Binding an acidic, partly hydrophobic surface of acyl carrier protein

The site considered here, on an acyl carrier protein from Burkholderiales, places exposed hydrophobic side chains beside carboxylates. A binder must cover the nonpolar surface without stripping water from acidic groups that it leaves unpaired.

The target sequence is MTTTFERIVSMLVKDYQLNADALTPDSALDELGIDSLGVAELMFNVEDEFKITLPPEAARLATVGDVVHYIDGLVAAQHGVPVPGGLIKAPLSPAA

The starting design, a helical minibinder of 64 residues, is PSEWMRRWYALARKLIPQGPRRIEKLKSQFQRNLSTAESDQAKREIRTAIAVLEQNLADLYAAQ

The two are predicted to dock like this:
Amino acid sequence: MTTTFERIVSMLVKDYQLNADALTPDSALDELGIDSLGVAELMFNVEDEFKITLPPEAARLATVGDVVHYIDGLVAAQHGVPVPGGLIKAPLSPAA
Amino acid sequence: PSEWMRRWYALARKLIPQGPRRIEKLKSQFQRNLSTAESDQAKREIRTAIAVLEQNLADLYAAQ
């Protein structure tokens, strides 16, 4: 089972050639070399991965953790419950 | 062309055939990024990218 964070890390490692060891929820996207284009591409990949629809004005996201929390909020709002293979099947981690 | 413009063209090529909804989302993200851009070159590049997206939206709506 994989968490949202783990899924985002996998996408960053695969598509941005980043080291998983360097990725934490506090990692700043701009310090990772992910600019606005990289964020946009990530968000579209997120839509496909989590089966959600991001708003056109996606929230300003500074860190990997911000991305994860944004995704979790959208999944809850758009599905009412996490989708199969996503948050429901992942180990339930306390949000706070 | 800058590295940013090369990456923008690659993303646009991937998204434009997927339909106008994704183009509109990308445009909206760039419009917000324009308001926070740090340099005149970044602003010019983002405005150019938005203009290309707007043209492709017009073409897609006319073709659909």
């Amino acid at each position: 089972m994989t968490t949202t964070f783990e899924r985002i890390v996998s996408m960053l490692v695969k598509d941005y050639q980043l080291n998983a060891d360097a990725l934490t929820p506090d990692s700043a996207l701009d310090e990772l070399g992910i600019d606005s284009l990289g964020v946009a591409e990530l968000m579209f990949n997120v839509e496909d991965e989590f089966k959600i629809t991001l708003p056109p004005e996606a929230a300003r996201l500074a860190t990997v953790g911000d991305v994860v929390h944004y995704i979790d909020g959208l999944v809850a709002a758009q599905h009412g419950v996490p989708v199969p293979g996503g948050l429901i099947k992942a180990p339930l981690s306390p949000a706070a | 062309p800058s590295e940013w413009m090369r990456r923008w063209y690659a993303l646009a090529r991937k998204l434009i055939p997927q339909g106008p909804r994704r183009i509109e989302k990308l445009k909206s993200q760039f419009q917000r990024n324009l308001s926070t851009a740090e340099s005149d070159q970044a602003k010019r590049e983002i405005r150019t990218a938005i203009a290309v997206l707007e043209q492709n939206l017009a073409d897609l709506y006319a073709a659909q």

Initially, binder residues W4, R7 and F30 surround target L37, while L15, R22, K25 and L26 meet target F44. The basic residues among these, together with binder K14, pair with target D35, E41, E47 and D48. Each mutant is made from, and compared with, the best design so far, called the incumbent. All structures are modelled, and the changes in binding are estimates that no experiment has tested.

1. The K14G and L26R mutant is predicted to bind more weakly than the start. Binder K14 forms a salt bridge with target E41, and L26 rests against target F44. The mutant has no reliable pose, but glycine cannot keep the bridge and may loosen the helix, while arginine brings charge to a nonpolar contact.

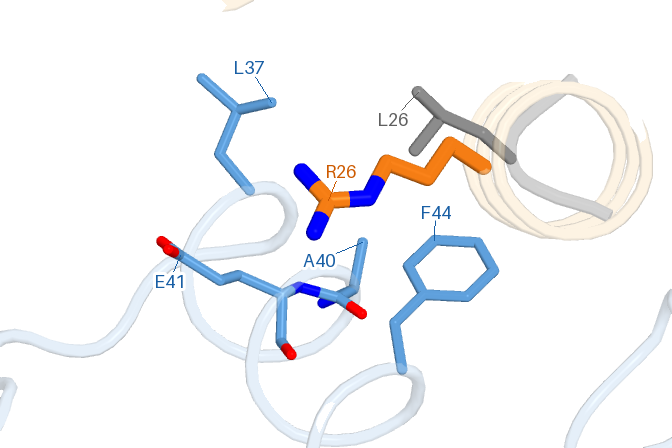
L26R is overlaid on the incumbent's pose, with the old side chain gray, the new one orange, and target L37, A40, E41 and F44 blue. Here and below, any dashes link polar atoms that lie close in one sampled model; the text counts only contacts that most of the models share.

2. With L11M and N33Y, predicted affinity decreases. In the incumbent, L11 lies against target E41 and N33 hydrogen bonds to target S36. The new contacts are uncertain, so either the flexibility of methionine or the bulk of tyrosine could be responsible.

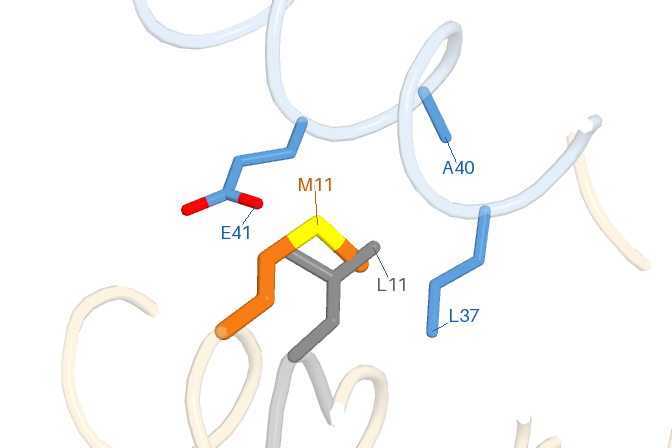
L11M is shown with target L37, A40 and E41.

3. Combining R7V with R32E is expected to reduce affinity. Binder R7 pairs with target D35 and covers L37, whereas R32 only grazes target A59 and R60. No dependable complex emerges, although valine cannot form the ion pair and glutamate may be repelled by an acidic target.

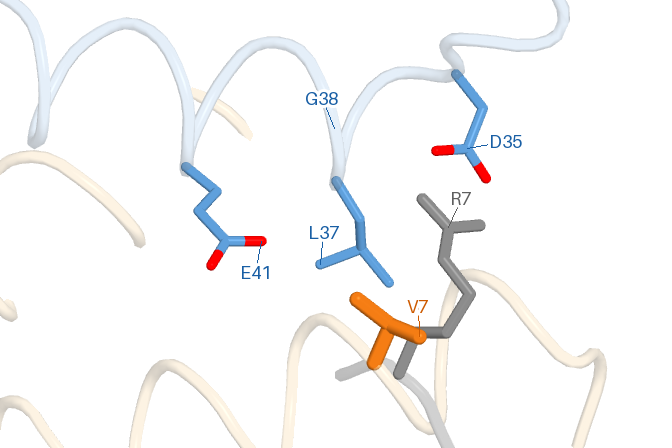
R7V is overlaid on the incumbent's pose near target D35, L37, G38 and E41.

4. Predicted affinity is lower for R22K alone. Binder R22 lies on target F44 and bridges to both E47 and D48. The lysine mutant cannot be placed with confidence despite retaining the charge, which suggests that the reach and flat guanidinium group of arginine matter.

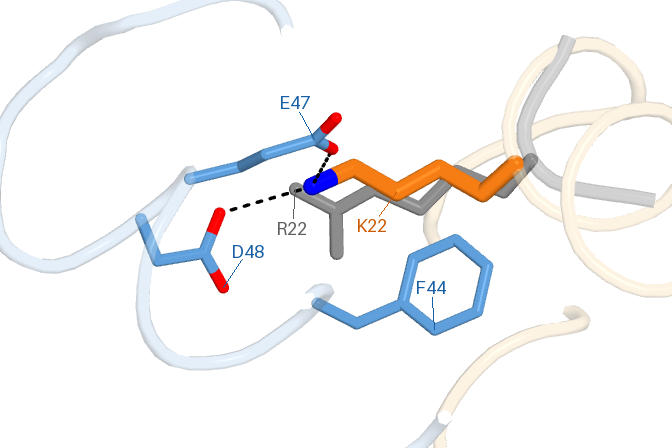
R22K appears beside target F44, E47 and D48.

5. The mutant carrying R7F and N33S is predicted to bind more weakly. Phenylalanine cannot replace the salt bridge to target D35, and serine may be too short to inherit the hydrogen bond to target S36. The bound geometry is unresolved, and neither substitution is isolated.

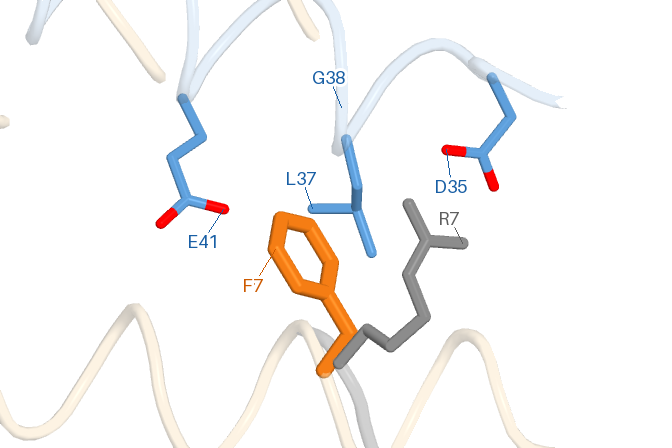
R7F is superimposed on the incumbent's pose with target D35, L37, G38 and E41.

6. When R7F is paired with Q29L, predicted affinity decreases. Binder Q29 touches target A40, a plausible partner for leucine, but no trustworthy pose shows such a contact. Removal of the charge facing target D35 is shared with the preceding mutant and may explain both results.

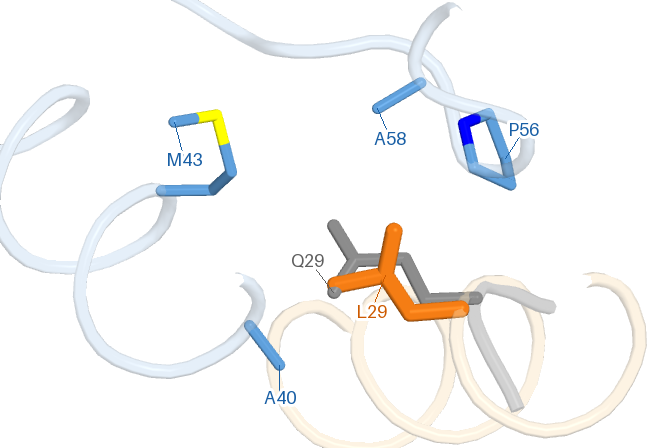
Q29L is overlaid on the incumbent's pose near target A40, M43, P56 and A58.

7. Together, K14R and R22I are expected to reduce affinity. The mutant's placement is uncertain. Arginine at binder position 14 could still pair with target E41, so the likelier cost is isoleucine, which offers no charge to target E47 and D48.

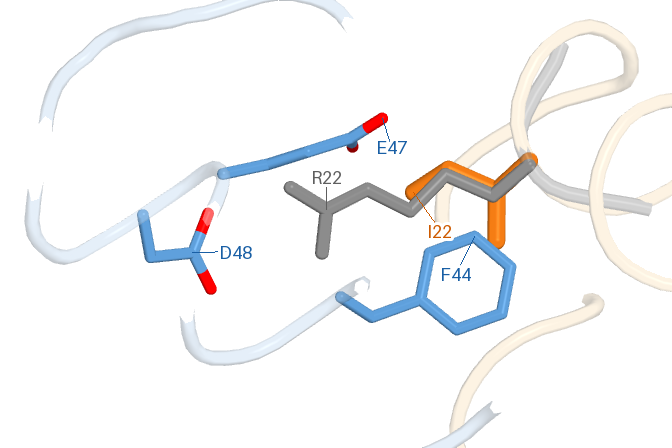
R22I is superimposed on the incumbent's pose beside target F44, E47 and D48.

8. The single substitution R22S lowers predicted affinity. No pose is well defined, but serine has neither the length to cover target F44 nor the charge to pair with E47 and D48. The starting design remains the incumbent.

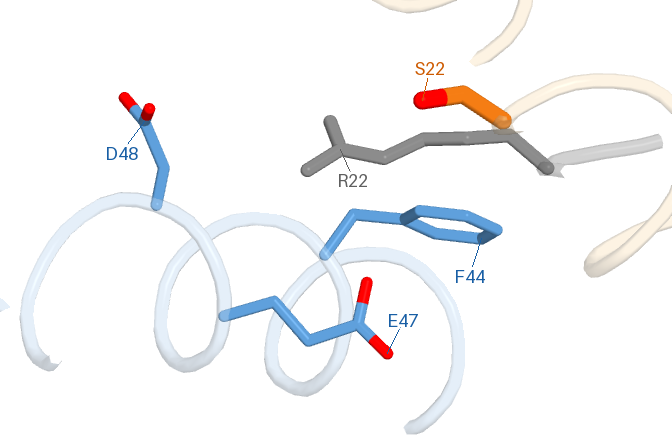
R22S is shown with target F44, E47 and D48.

9. With K25W and R32I, predicted affinity increases greatly, and both are carried forward. Binder K25 contacts target F44, E47 and the L54 backbone; tryptophan gives up the polar interactions and settles against target A40, M43, F44 and L54. Isoleucine turns the marginal contact at binder position 32 into packing with target A58 and R60. Elsewhere, binder R21 meets target T53, and binder R22 and S28 hydrogen bond to the target backbone at F44 and P56, respectively, while N33 loses its bond to target S36. Greater burial of nonpolar surface probably drives the gain, although the two contributions cannot be separated.

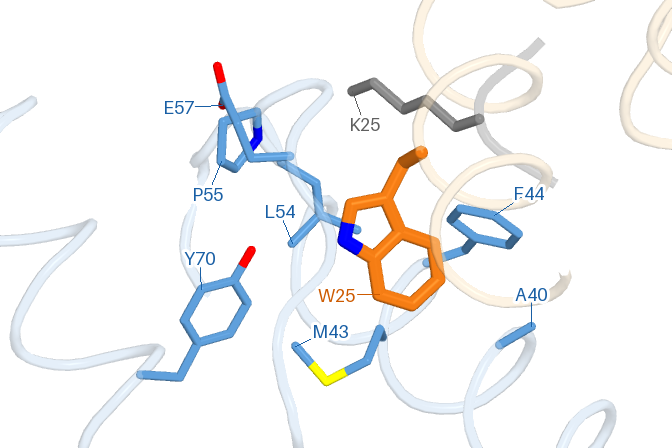
K25W appears among target A40, M43, F44, L54, P55, E57 and Y70.

10. The R7M mutant is predicted to bind more weakly than the new incumbent. Methionine preserves contact with target L37 but forfeits the salt bridge to D35, suggesting that packing alone is insufficient here. Other contacts also shift: binder W8 gains target S36 and A40, and W25 bonds to the target P55 backbone, but binder S28, Q29 and F30 lose contacts with target A58, A59 and L37, respectively.

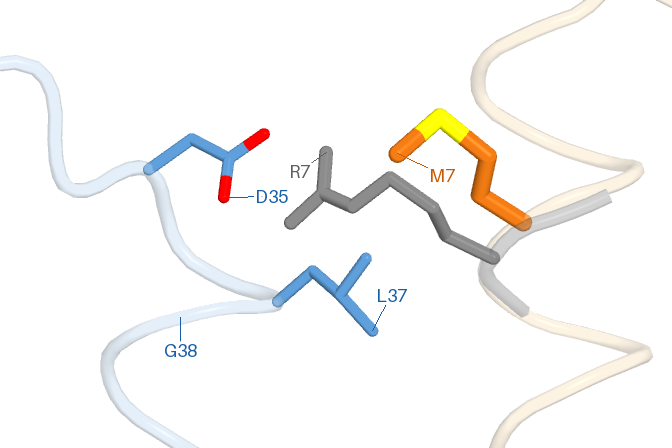
R7M is shown near target D35, L37 and G38.

11. For W4R with R21T, predicted affinity is lower. Binder position 4 exchanges packing on target L37 for a salt bridge to D35, and threonine lacks the contact that R21 makes with target T53. Binder F30 also leaves target L37. The added ion pair apparently does not repay the lost packing.

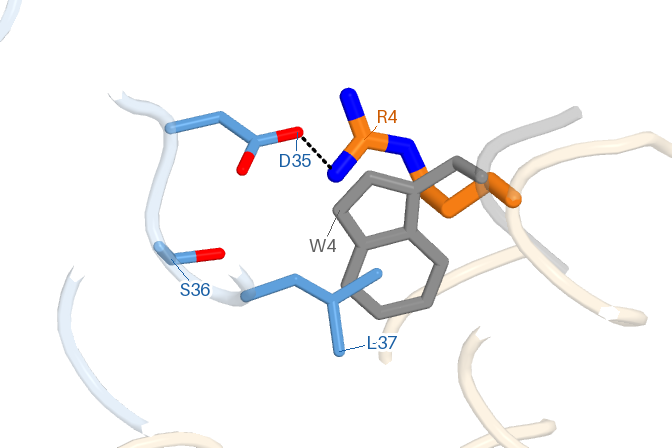
W4R appears beside target D35, S36 and L37.

12. The W8F mutant is predicted to bind much more tightly and becomes the incumbent. Both rings lie against target L37, so the contacts do not explain the gain. The smaller ring may simply fit better among the binder side chains surrounding that leucine.

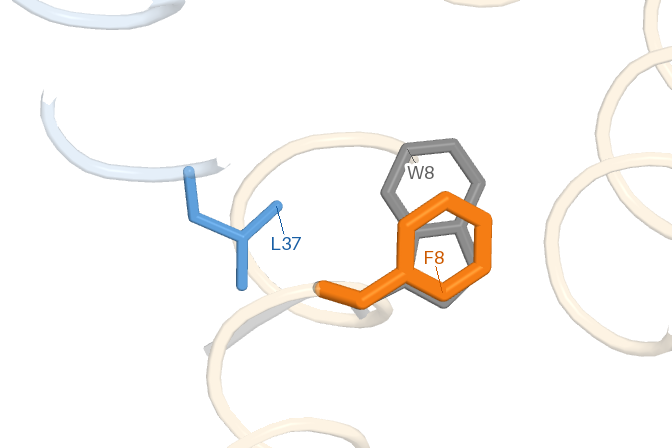
W8F is shown with target L37.

13. Introducing R7K and L15K is expected to reduce affinity sharply. In the incumbent, R7 engages target D35 and L37, and L15 covers target F44. The mutant yields no credible pose; a charged amine beside the phenyl ring could be costly, as could shortening the side chain at position 7.

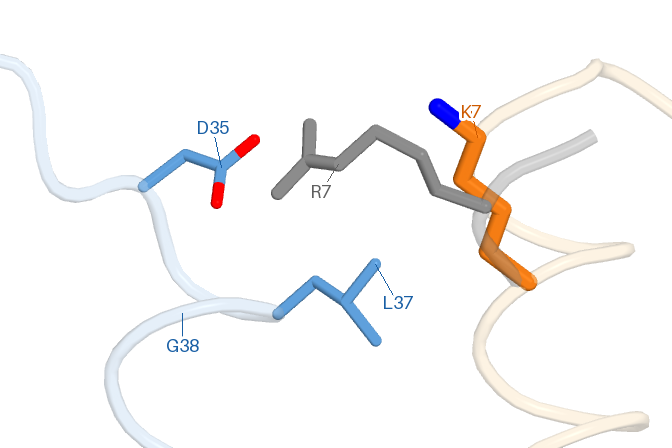
R7K is drawn with target D35, L37 and G38.

14. With W4V and R22V, predicted affinity is far lower. Binder W4 hydrogen bonds to target S36 and covers L37, while R22 engages target F44, E47 and D48. The new arrangement is undetermined, but small nonpolar valines are unlikely to reproduce either set of interactions.

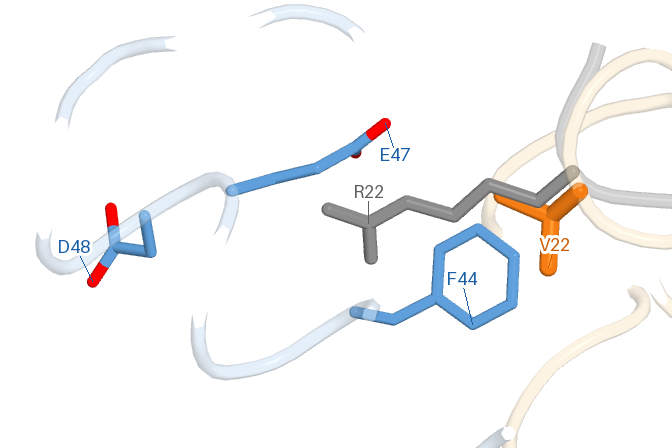
R22V appears near target F44, E47 and D48.

15. On its own, R7K decreases predicted affinity. Lysine keeps the salt bridge to target D35 but no longer covers L37, and binder S28 loses contact with target A58. Alongside R7M, this suggests that arginine serves by supplying both charge and packing. The larger loss in mutant 13 points to an additional cost from L15K.

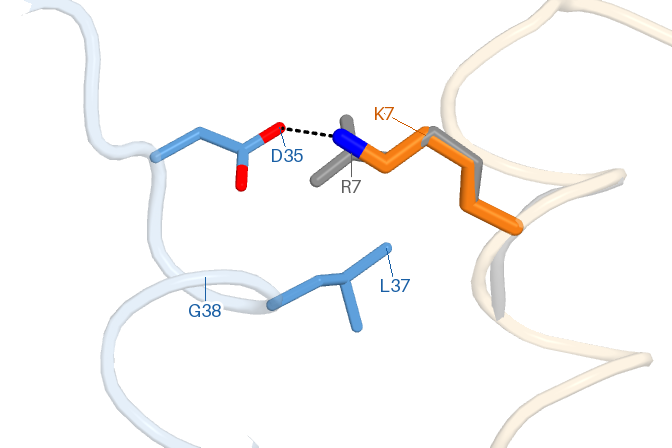
R7K is shown beside target D35, L37 and G38.

16. The combination of I32L and I46Y is expected to enhance affinity, and both are retained. In the incumbent, I32 touches only target A58, whereas leucine reaches R60 as well. On the binder's third helix, I46 has no persistent target contact, but tyrosine rests against target S36 and hydrogen bonds to it. Either extension of the interface could account for the gain.

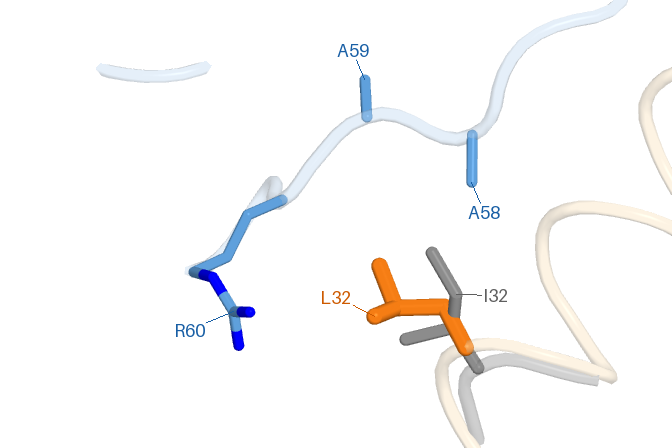
I32L appears with target A58, A59 and R60.

The best design overall carries W8F, K25W, R32L and I46Y relative to the start. It has a confidently modelled interface and is predicted to bind far more tightly.

Its sequence is PSEWMRRFYALARKLIPQGPRRIEWLKSQFQLNLSTAESDQAKREYRTAIAVLEQNLADLYAAQ

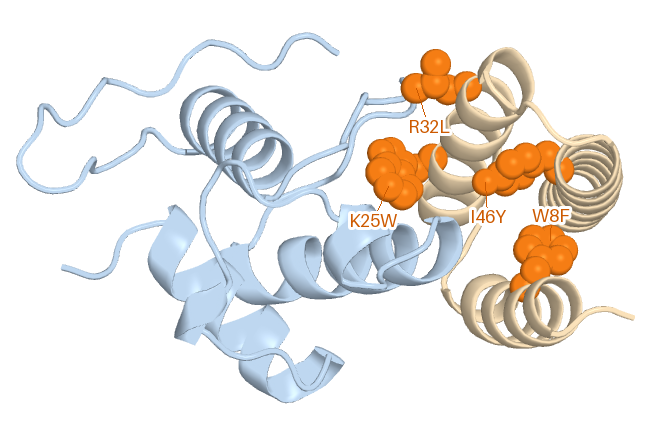
The whole final complex shows the target in pale blue, the binder in pale orange, and side chains that differ from the start as orange spheres.

The predictions favor a binder that covers two hydrophobic patches and pairs with the acids at their edges. Around target L37, they favor aromatic residues at binder positions 4, 8 and 30, with phenylalanine preferred to tryptophan at 8. Around target F44, binder L11 and L15 supply aliphatic packing, while the broad ring of W25 extends to target A40, M43 and L54. Arginine is favored at binder positions 7 and 22, where it both lies on a hydrophobic side chain and reaches neighboring carboxylates.

At the periphery, the favored design presents S28 and Q29 for hydrogen bonds to the target's loop backbone, L32 for packing on target A58 and R60, and Y46 as a partner for target S36. The predictions argue against replacing either key arginine, even with lysine, and against charge at binder position 15. Less directly, since the evidence comes from paired substitutions, they also disfavor removing the ring at position 4 or introducing charge at position 26.